# Designing a nanobody against a Cryptosporidium Pcc1 family protein

The target is a transcription factor Pcc1 family protein from Cryptosporidium.

Target sequence: MYTRKLPIIHKIDIDFVDNRIANIVKNSIEPDLNPVNNQICTKYLKVEGTHLLVTIESCDILVLRKSSNALYEMLILATKAIEEFRD

Starting nanobody, numbered sequentially along the chain: QVQLQESGGGLVQPGGSLRLSCAASGLTFSSNTMGWFRQAPGKEREFVAMIGALGAYTDYADSVKGRFTISRDNGKNTVYLQMDSLKPEDTAVYYCAAARGIIINPGSERAYGSWGQGTQVTVSS

The two are predicted to dock like this:
Amino acid sequence: MYTRKLPIIHKIDIDFVDNRIANIVKNSIEPDLNPVNNQICTKYLKVEGTHLLVTIESCDILVLRKSSNALYEMLILATKAIEEFRD
Amino acid sequence: QVQLQESGGGLVQPGGSLRLSCAASGLTFSSNTMGWFRQAPGKEREFVAMIGALGAYTDYADSVKGRFTISRDNGKNTVYLQMDSLKPEDTAVYYCAAARGIIINPGSERAYGSWGQGTQVTVSS
């Protein structure tokens, strides 16, 4: 059986009210991202205007799912913290 | 230590094409995000294109989008920049760059820890 792993990307685009908040969220999740060391999964973060853009690149769908779930949990926590701070 | 060697630069007429190559020597190429940057005389070095370690994620500076294509061959430890529809404004020294780990702001030169020595591209009539 011939098996071929094709690279997969998952993109997350979150539009915040302004650039400042997008950067705060980026900075809050940045320290909790794992370094890529012998992994088949690479993460990319940037802010463009009011958008936080996160891209996950992997050749393994199970690794991608695990990495995406962890990222979503971090984003939820960061967003809740910012909403409480705004009040 | 990982070293990056650019090649393929030269003189070309406006509207012409060039293909730049960047050969990596070392054991970590397939774990590296690769980028191309350029610096014109008297200007700051600017982002041109990046390609993810696995070749699926690409991004381009607006000034080159649609004209330049980045690609990689992990079997040859090489990244390429195909430059079509060249303009005099594309004249610069082009640098290959590599990054490991989590990539923060992949369009920023701060994201990249390893750099080549550059290859000159000159577009003139």

All structures and binding outcomes here are computed estimates, and none has been measured.

## G52R+L54H

Here's the takeaway for G52R+L54H: predicted binding deteriorates sharply. In the binder's CDR2, G52 only grazes target Y44 and E57, while L54 packs against target E57, S58 and C59. The variant has no reliable modelled pose. Arginine may crowd the interface, or histidine may fit poorly in leucine's place.

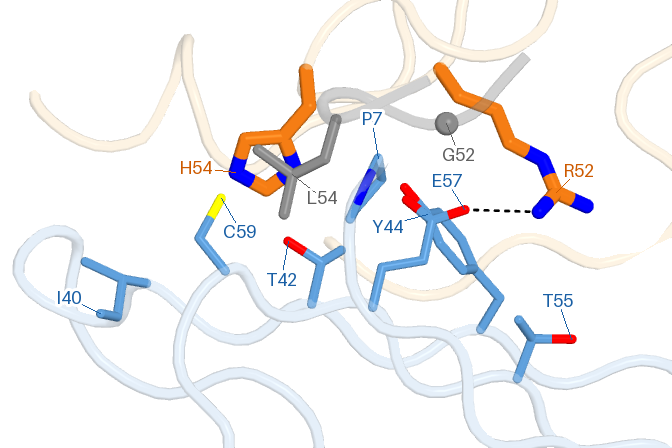
G52R+L54H near target Y44, E57 and C59, with old side chains gray, new ones orange and target residues blue. Only one of the repeated predictions is pictured each time, with dashes for its possible hydrogen bonds; the description keeps to bonds found in a majority of the models.

## N105F

Once N105F is introduced, the nanobody is predicted to bind more tightly. In CDR3, N105 makes a backbone hydrogen bond with target L45, whereas phenylalanine packs against target K26, P31 and L45. The ring plausibly covers nonpolar surface that asparagine cannot. The pose also shifts: binder L54 reaches target I40, and binder I102 replaces I103 in bonding to the backbone of target K43. This variant becomes the incumbent.

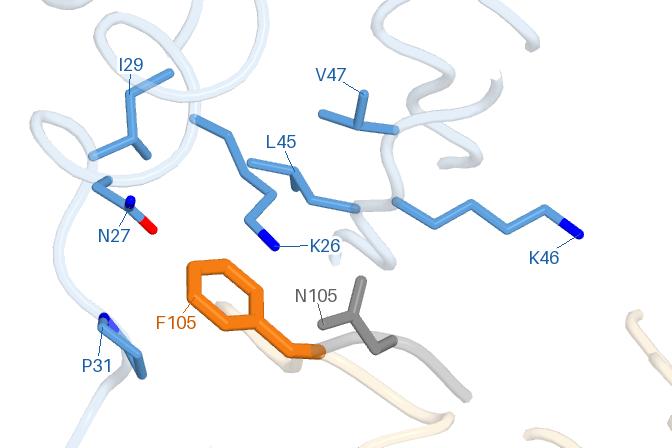
N105F beside target K26, P31 and L45.

## A111R

A111R is predicted to make the binder less potent than the incumbent. This CDR3 alanine has no stable target contact. Arginine reaches target P31 but forms no salt bridge, while binder K65 comes near the similarly charged target K46 and binder I104 loses target T42. Those costs may outweigh the new packing, and the mutation is dropped.

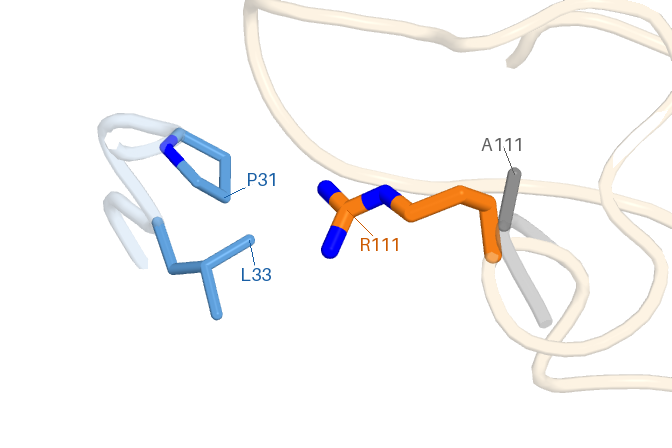
A111R near target P31 and L33.

## G107Y+A111R

The takeaway for G107Y+A111R is that predicted binding improves. Neither original CDR3 residue holds a steady contact. Y107 now packs against target K46, and R111 forms a salt bridge with target E30 and a hydrogen bond to the backbone of target P31.

Since A111R alone fares worse, adding tyrosine makes the difference, perhaps by settling the loop so that arginine finds its partner. G107Y is not tested alone, and both mutations enter the incumbent.

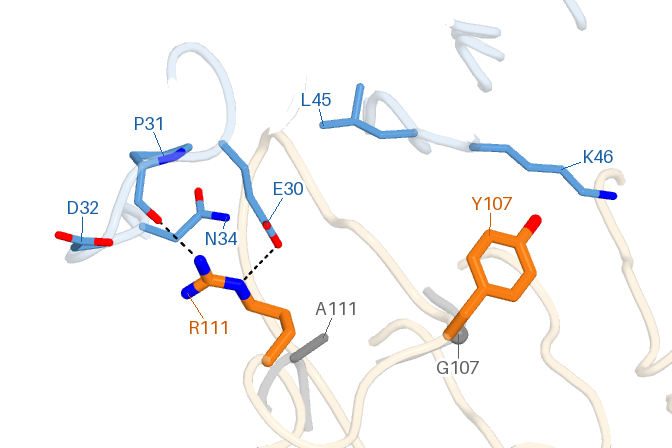
G107Y+A111R with target E30, P31 and K46.

## Y57G+I104A

With Y57G+I104A, the nanobody becomes a far weaker predicted binder. In the incumbent, CDR2's Y57 rests on target Y44 and T55. CDR3's I104 packs against target T42 and Y44 and pairs its backbone with target K43 and L45. No dependable pose emerges, probably because the smaller residues strip away packing around target Y44, though their effects cannot be separated.

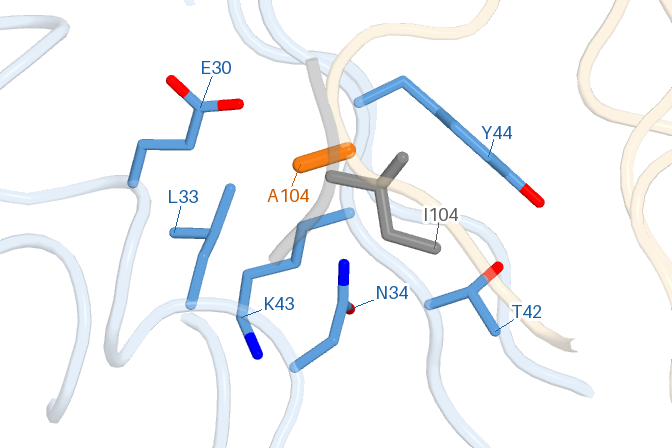
I104A beside target T42, K43 and Y44.

## D59Q+R111P

Relative to the incumbent, D59Q+R111P is expected to leave the binder much less potent. In CDR2, glutamine trades D59's salt bridge with target K46 for a hydrogen bond and packing. Proline gives up R111's contacts with target E30 and P31. Losing two charge pairs is a likely explanation, but either mutation could dominate.

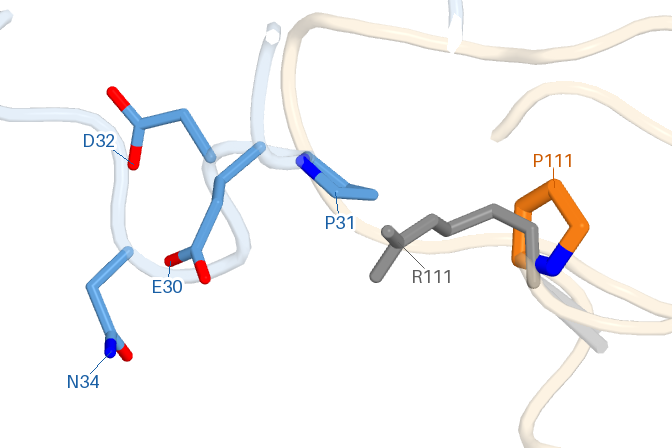
R111P near target E30 and P31.

## Y57D+I103F

For Y57D+I103F, the takeaway is a steep fall in predicted binding, with no trustworthy pose. Aspartate removes the binder's ring from target Y44 and T55 and puts a negative charge near target E57. CDR3's I103 nestles among target E30, P31, K43, L45 and M74, where phenylalanine may be too bulky. Either change could be responsible.

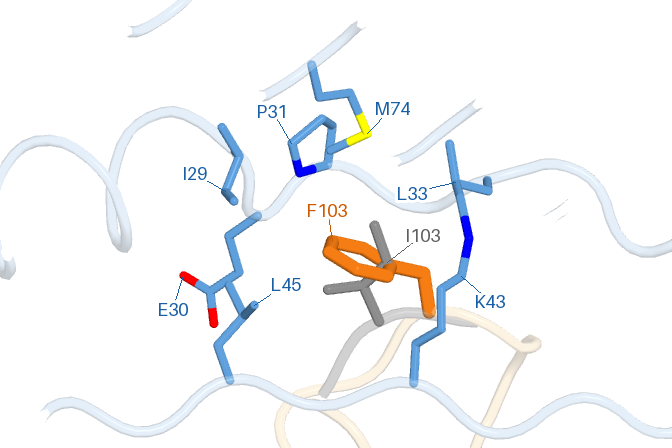
I103F among target P31, K43, L45 and M74.

## Y57W

Once Y57W is in place, the modelled binder is much weaker. Tryptophan keeps tyrosine's contacts with target Y44, T55 and E57 and adds target K11. Elsewhere, binder L54 loses target I40, and binder I103 and R111 lose contacts with target P31. The larger ring may nudge both loops out of position, so an extra local contact need not help.

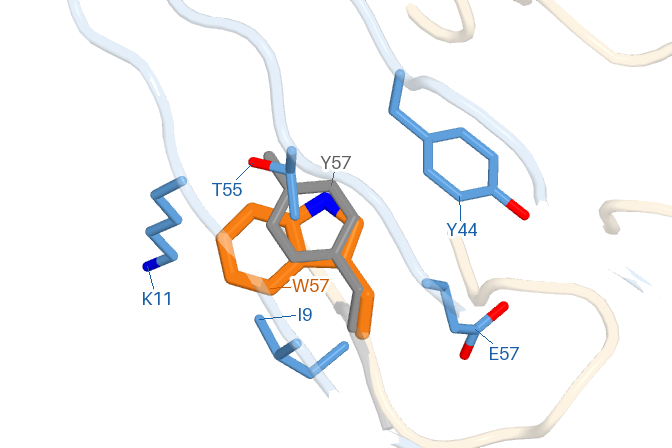
Y57W with target K11, Y44, T55 and E57.

## A53E+L54F

A53E+L54F is predicted to render the binder far less potent than the incumbent. In CDR2, glutamate keeps alanine's backbone bonds and adds a hydrogen bond to target T42, while phenylalanine loses leucine's contact with target I40. Binder F105 and R111 also lose hydrogen bonds. An acid near target E57 or an ill-fitting ring could be the cause.

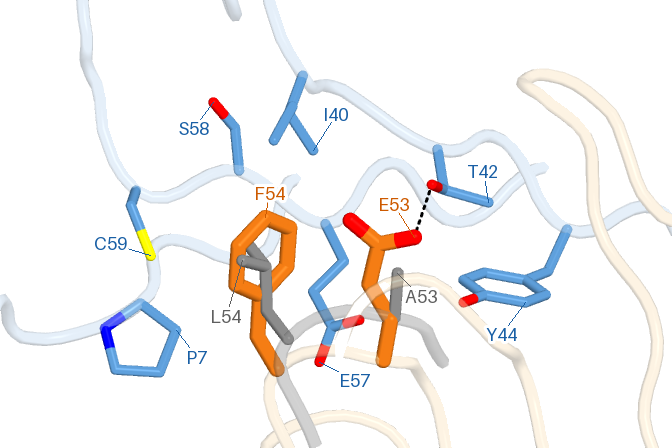
A53E+L54F near target I40, T42 and E57.

## A56G+R100T

Here's the takeaway for A56G+R100T: computed binding improves. In CDR2, glycine gives up alanine's packing on target P7, I9 and E57 but keeps the backbone bond to E57. In CDR3, R100 brushes target N34 and V36, and threonine brushes only N34. These contacts do not explain the gain, and neither mutation is isolated. Both join the incumbent.

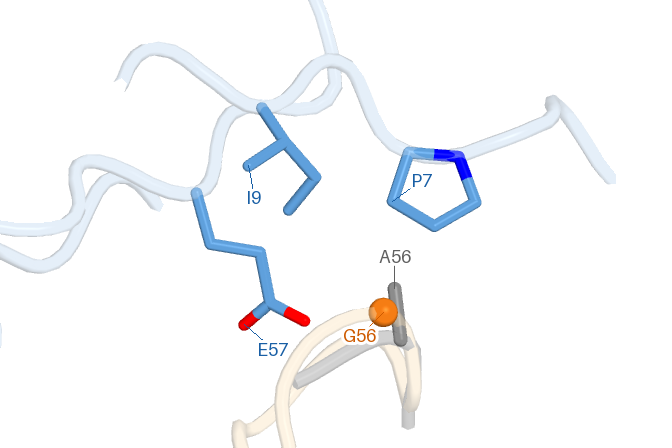
A56G beside target P7, I9 and E57.

## I104R+F105V

After I104R+F105V, the nanobody is expected to bind far more weakly, and its pose is uncertain. Arginine brings a long, charged chain to where binder I104 packs on target T42 and Y44. Valine probably cannot span target K26 and L45 as binder F105 does. Both changes could undermine CDR3's nonpolar packing.

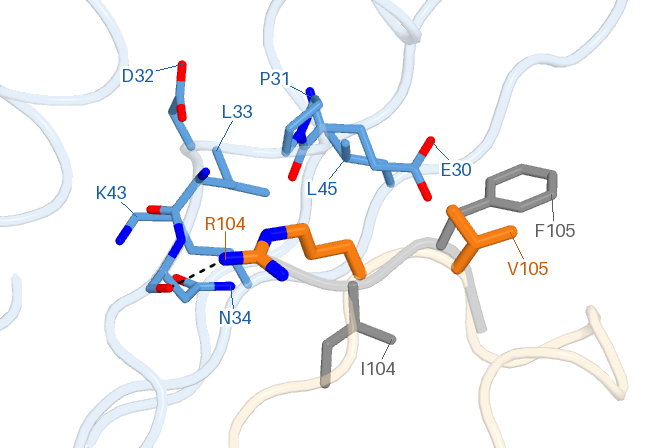
I104R+F105V near target E30, K43 and L45.

## I102G

In the prediction, I102G leaves the binder much less potent than the incumbent. Glycine keeps this CDR3 position's backbone bond with target K43 but loses the packing on target P35 and N37 and the bond to target N34. Neighboring binder residues G101 and I103 lose hydrogen bonds too, suggesting that isoleucine braces this whole stretch.

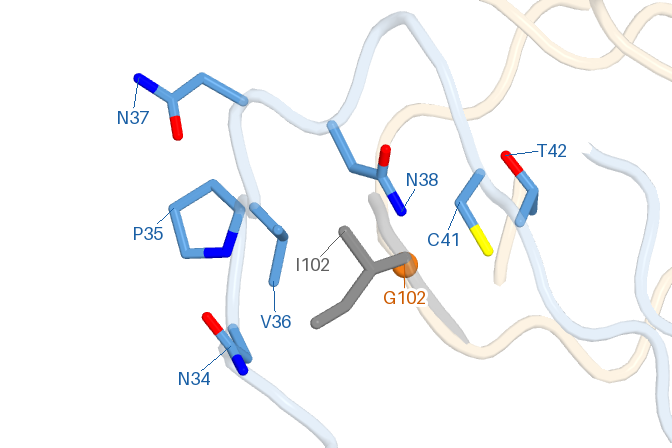
I102G beside target N34, P35 and N37.

## G56F+I103L

The takeaway for G56F+I103L is that modelled binding worsens greatly. Binder F56 adds packing on target P7, I9, E57 and C59, while binder L54 loses target P7. Binder L103 gains target I29 and E30 but loses M74 and the backbone bond to N34. The ring may displace its neighbor, or leucine's different branching may fit less well.

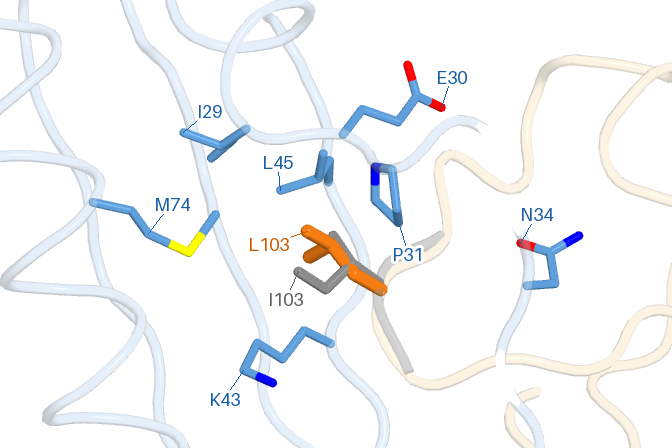
I103L among target I29, E30, N34 and M74.

## G101E

Once G101E is introduced, the predicted binder is far weaker and has no convincing pose. In CDR3, the backbone of G101 hydrogen-bonds to target N37. Glycine can adopt backbone angles and fit into spaces that other residues cannot, and glutamate may disturb either.

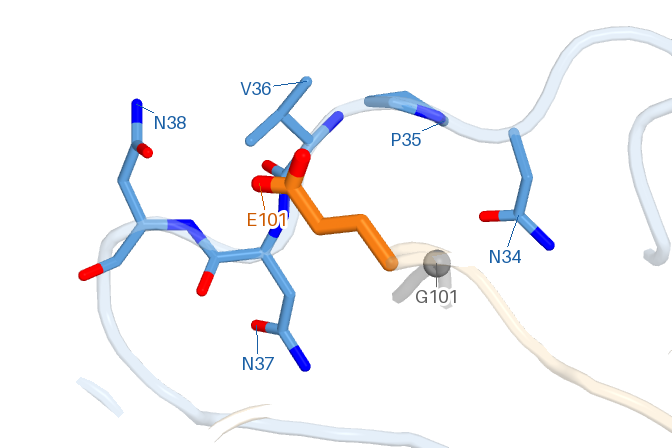
G101E laid onto the incumbent's pose, near target N34, P35 and N37.

## L54S

L54S is expected to make the binder much less potent than the incumbent. Binder L54 packs against target P7, I40, E57, S58 and C59. Small, polar serine probably leaves that patch uncovered, and the model finds no reliable pose.

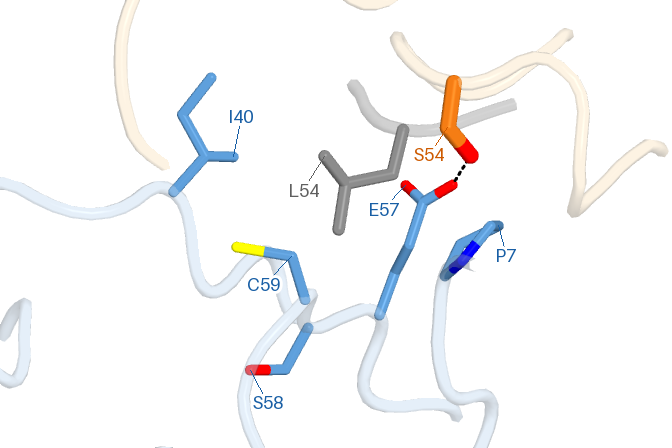
L54S with target P7, I40 and C59.

## L54Y

For L54Y, the takeaway is a large drop in predicted binding, again without a dependable pose. Tyrosine offers plenty of surface for target P7, I40 and C59, but it is long and flat. Together with serine and the paired histidine and phenylalanine variants, this suggests that the site favors leucine's particular size and shape.

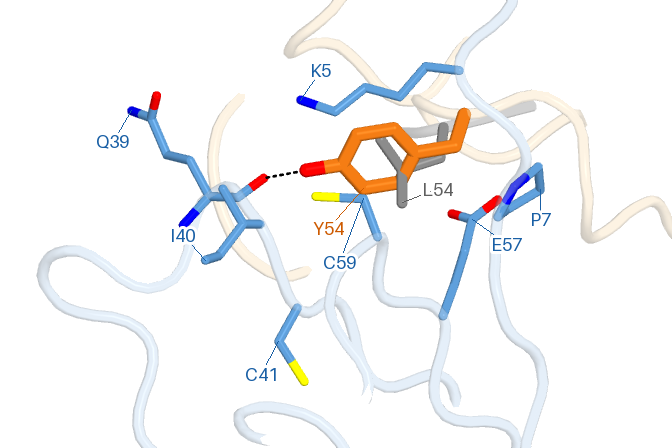
L54Y near target P7, I40 and C59.

## G101Q

With G101Q in place, the nanobody is a much weaker binder in the model, and its pose is unresolved. Glutamine resembles glutamate without the charge, yet also fares poorly where binder G101 bonds to target N37. Crowding or backbone strain therefore explains both results better than charge does.

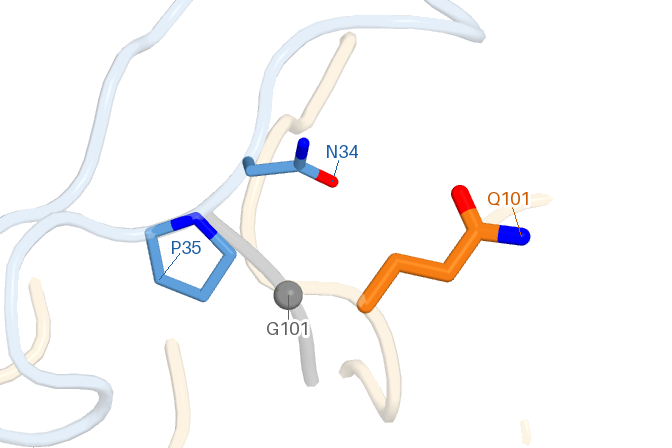
G101Q near target N34 and P35.

## G55R

G55R is predicted to render the binder far less potent than the incumbent, with no credible pose. The backbone of CDR2's G55 bonds to target E57. Arginine could in principle pair with that acid, but this turn may need glycine's compactness and flexibility.

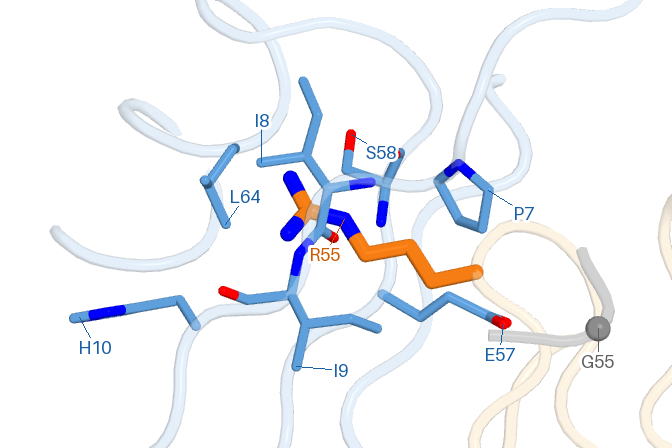
G55R laid onto the incumbent's pose, near target P7, I9 and E57.

## The resulting design

The best design carries A56G+R100T+N105F+G107Y+A111R. It is predicted to bind far better than the starting nanobody, and its interface is modelled with confidence.

Final sequence: QVQLQESGGGLVQPGGSLRLSCAASGLTFSSNTMGWFRQAPGKEREFVAMIGALGGYTDYADSVKGRFTISRDNGKNTVYLQMDSLKPEDTAVYYCAAATGIIIFPYSERRYGSWGQGTQVTVSS

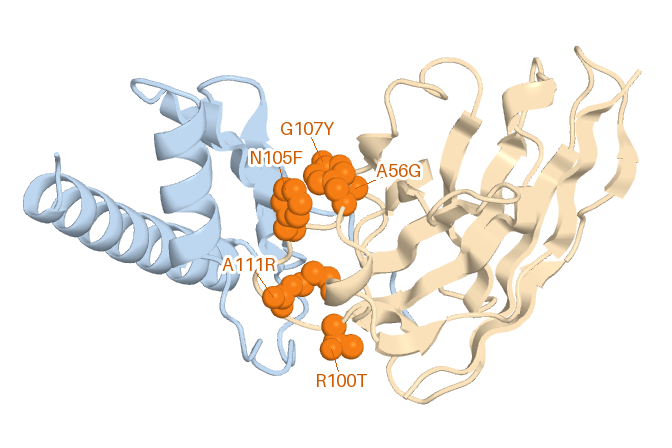
The final complex, with the target pale blue, the binder pale orange and side chains that differ from the start as orange spheres.

## What this target wants from a binder

The predictions favor a CDR3 that pairs its backbone with target K43 and L45 and packs nonpolar side chains alongside. That means isoleucines at binder 102 to 104, with the clearest evidence at 102, and phenylalanine at 105. Tyrosine at 107 covers target K46, and arginine at 111 pairs with target E30, though that arginine is favored only in the tyrosine's company.

In CDR2, the favored arrangement has backbone bonds from binder 53 to 57 converging on target E57, leucine at 54 against target P7, I40 and C59, and aspartate at 59 opposite target K46. Binder Y57, M50 and CDR1's T33 all pack on target Y44.

The predictions favor keeping glycine at binder 55 and 101 and, less certainly, small residues at 52 and 56. They argue against trimming the nonpolar anchors or swapping L54 or Y57 for something bulkier, even when the larger side chain reaches more of the target.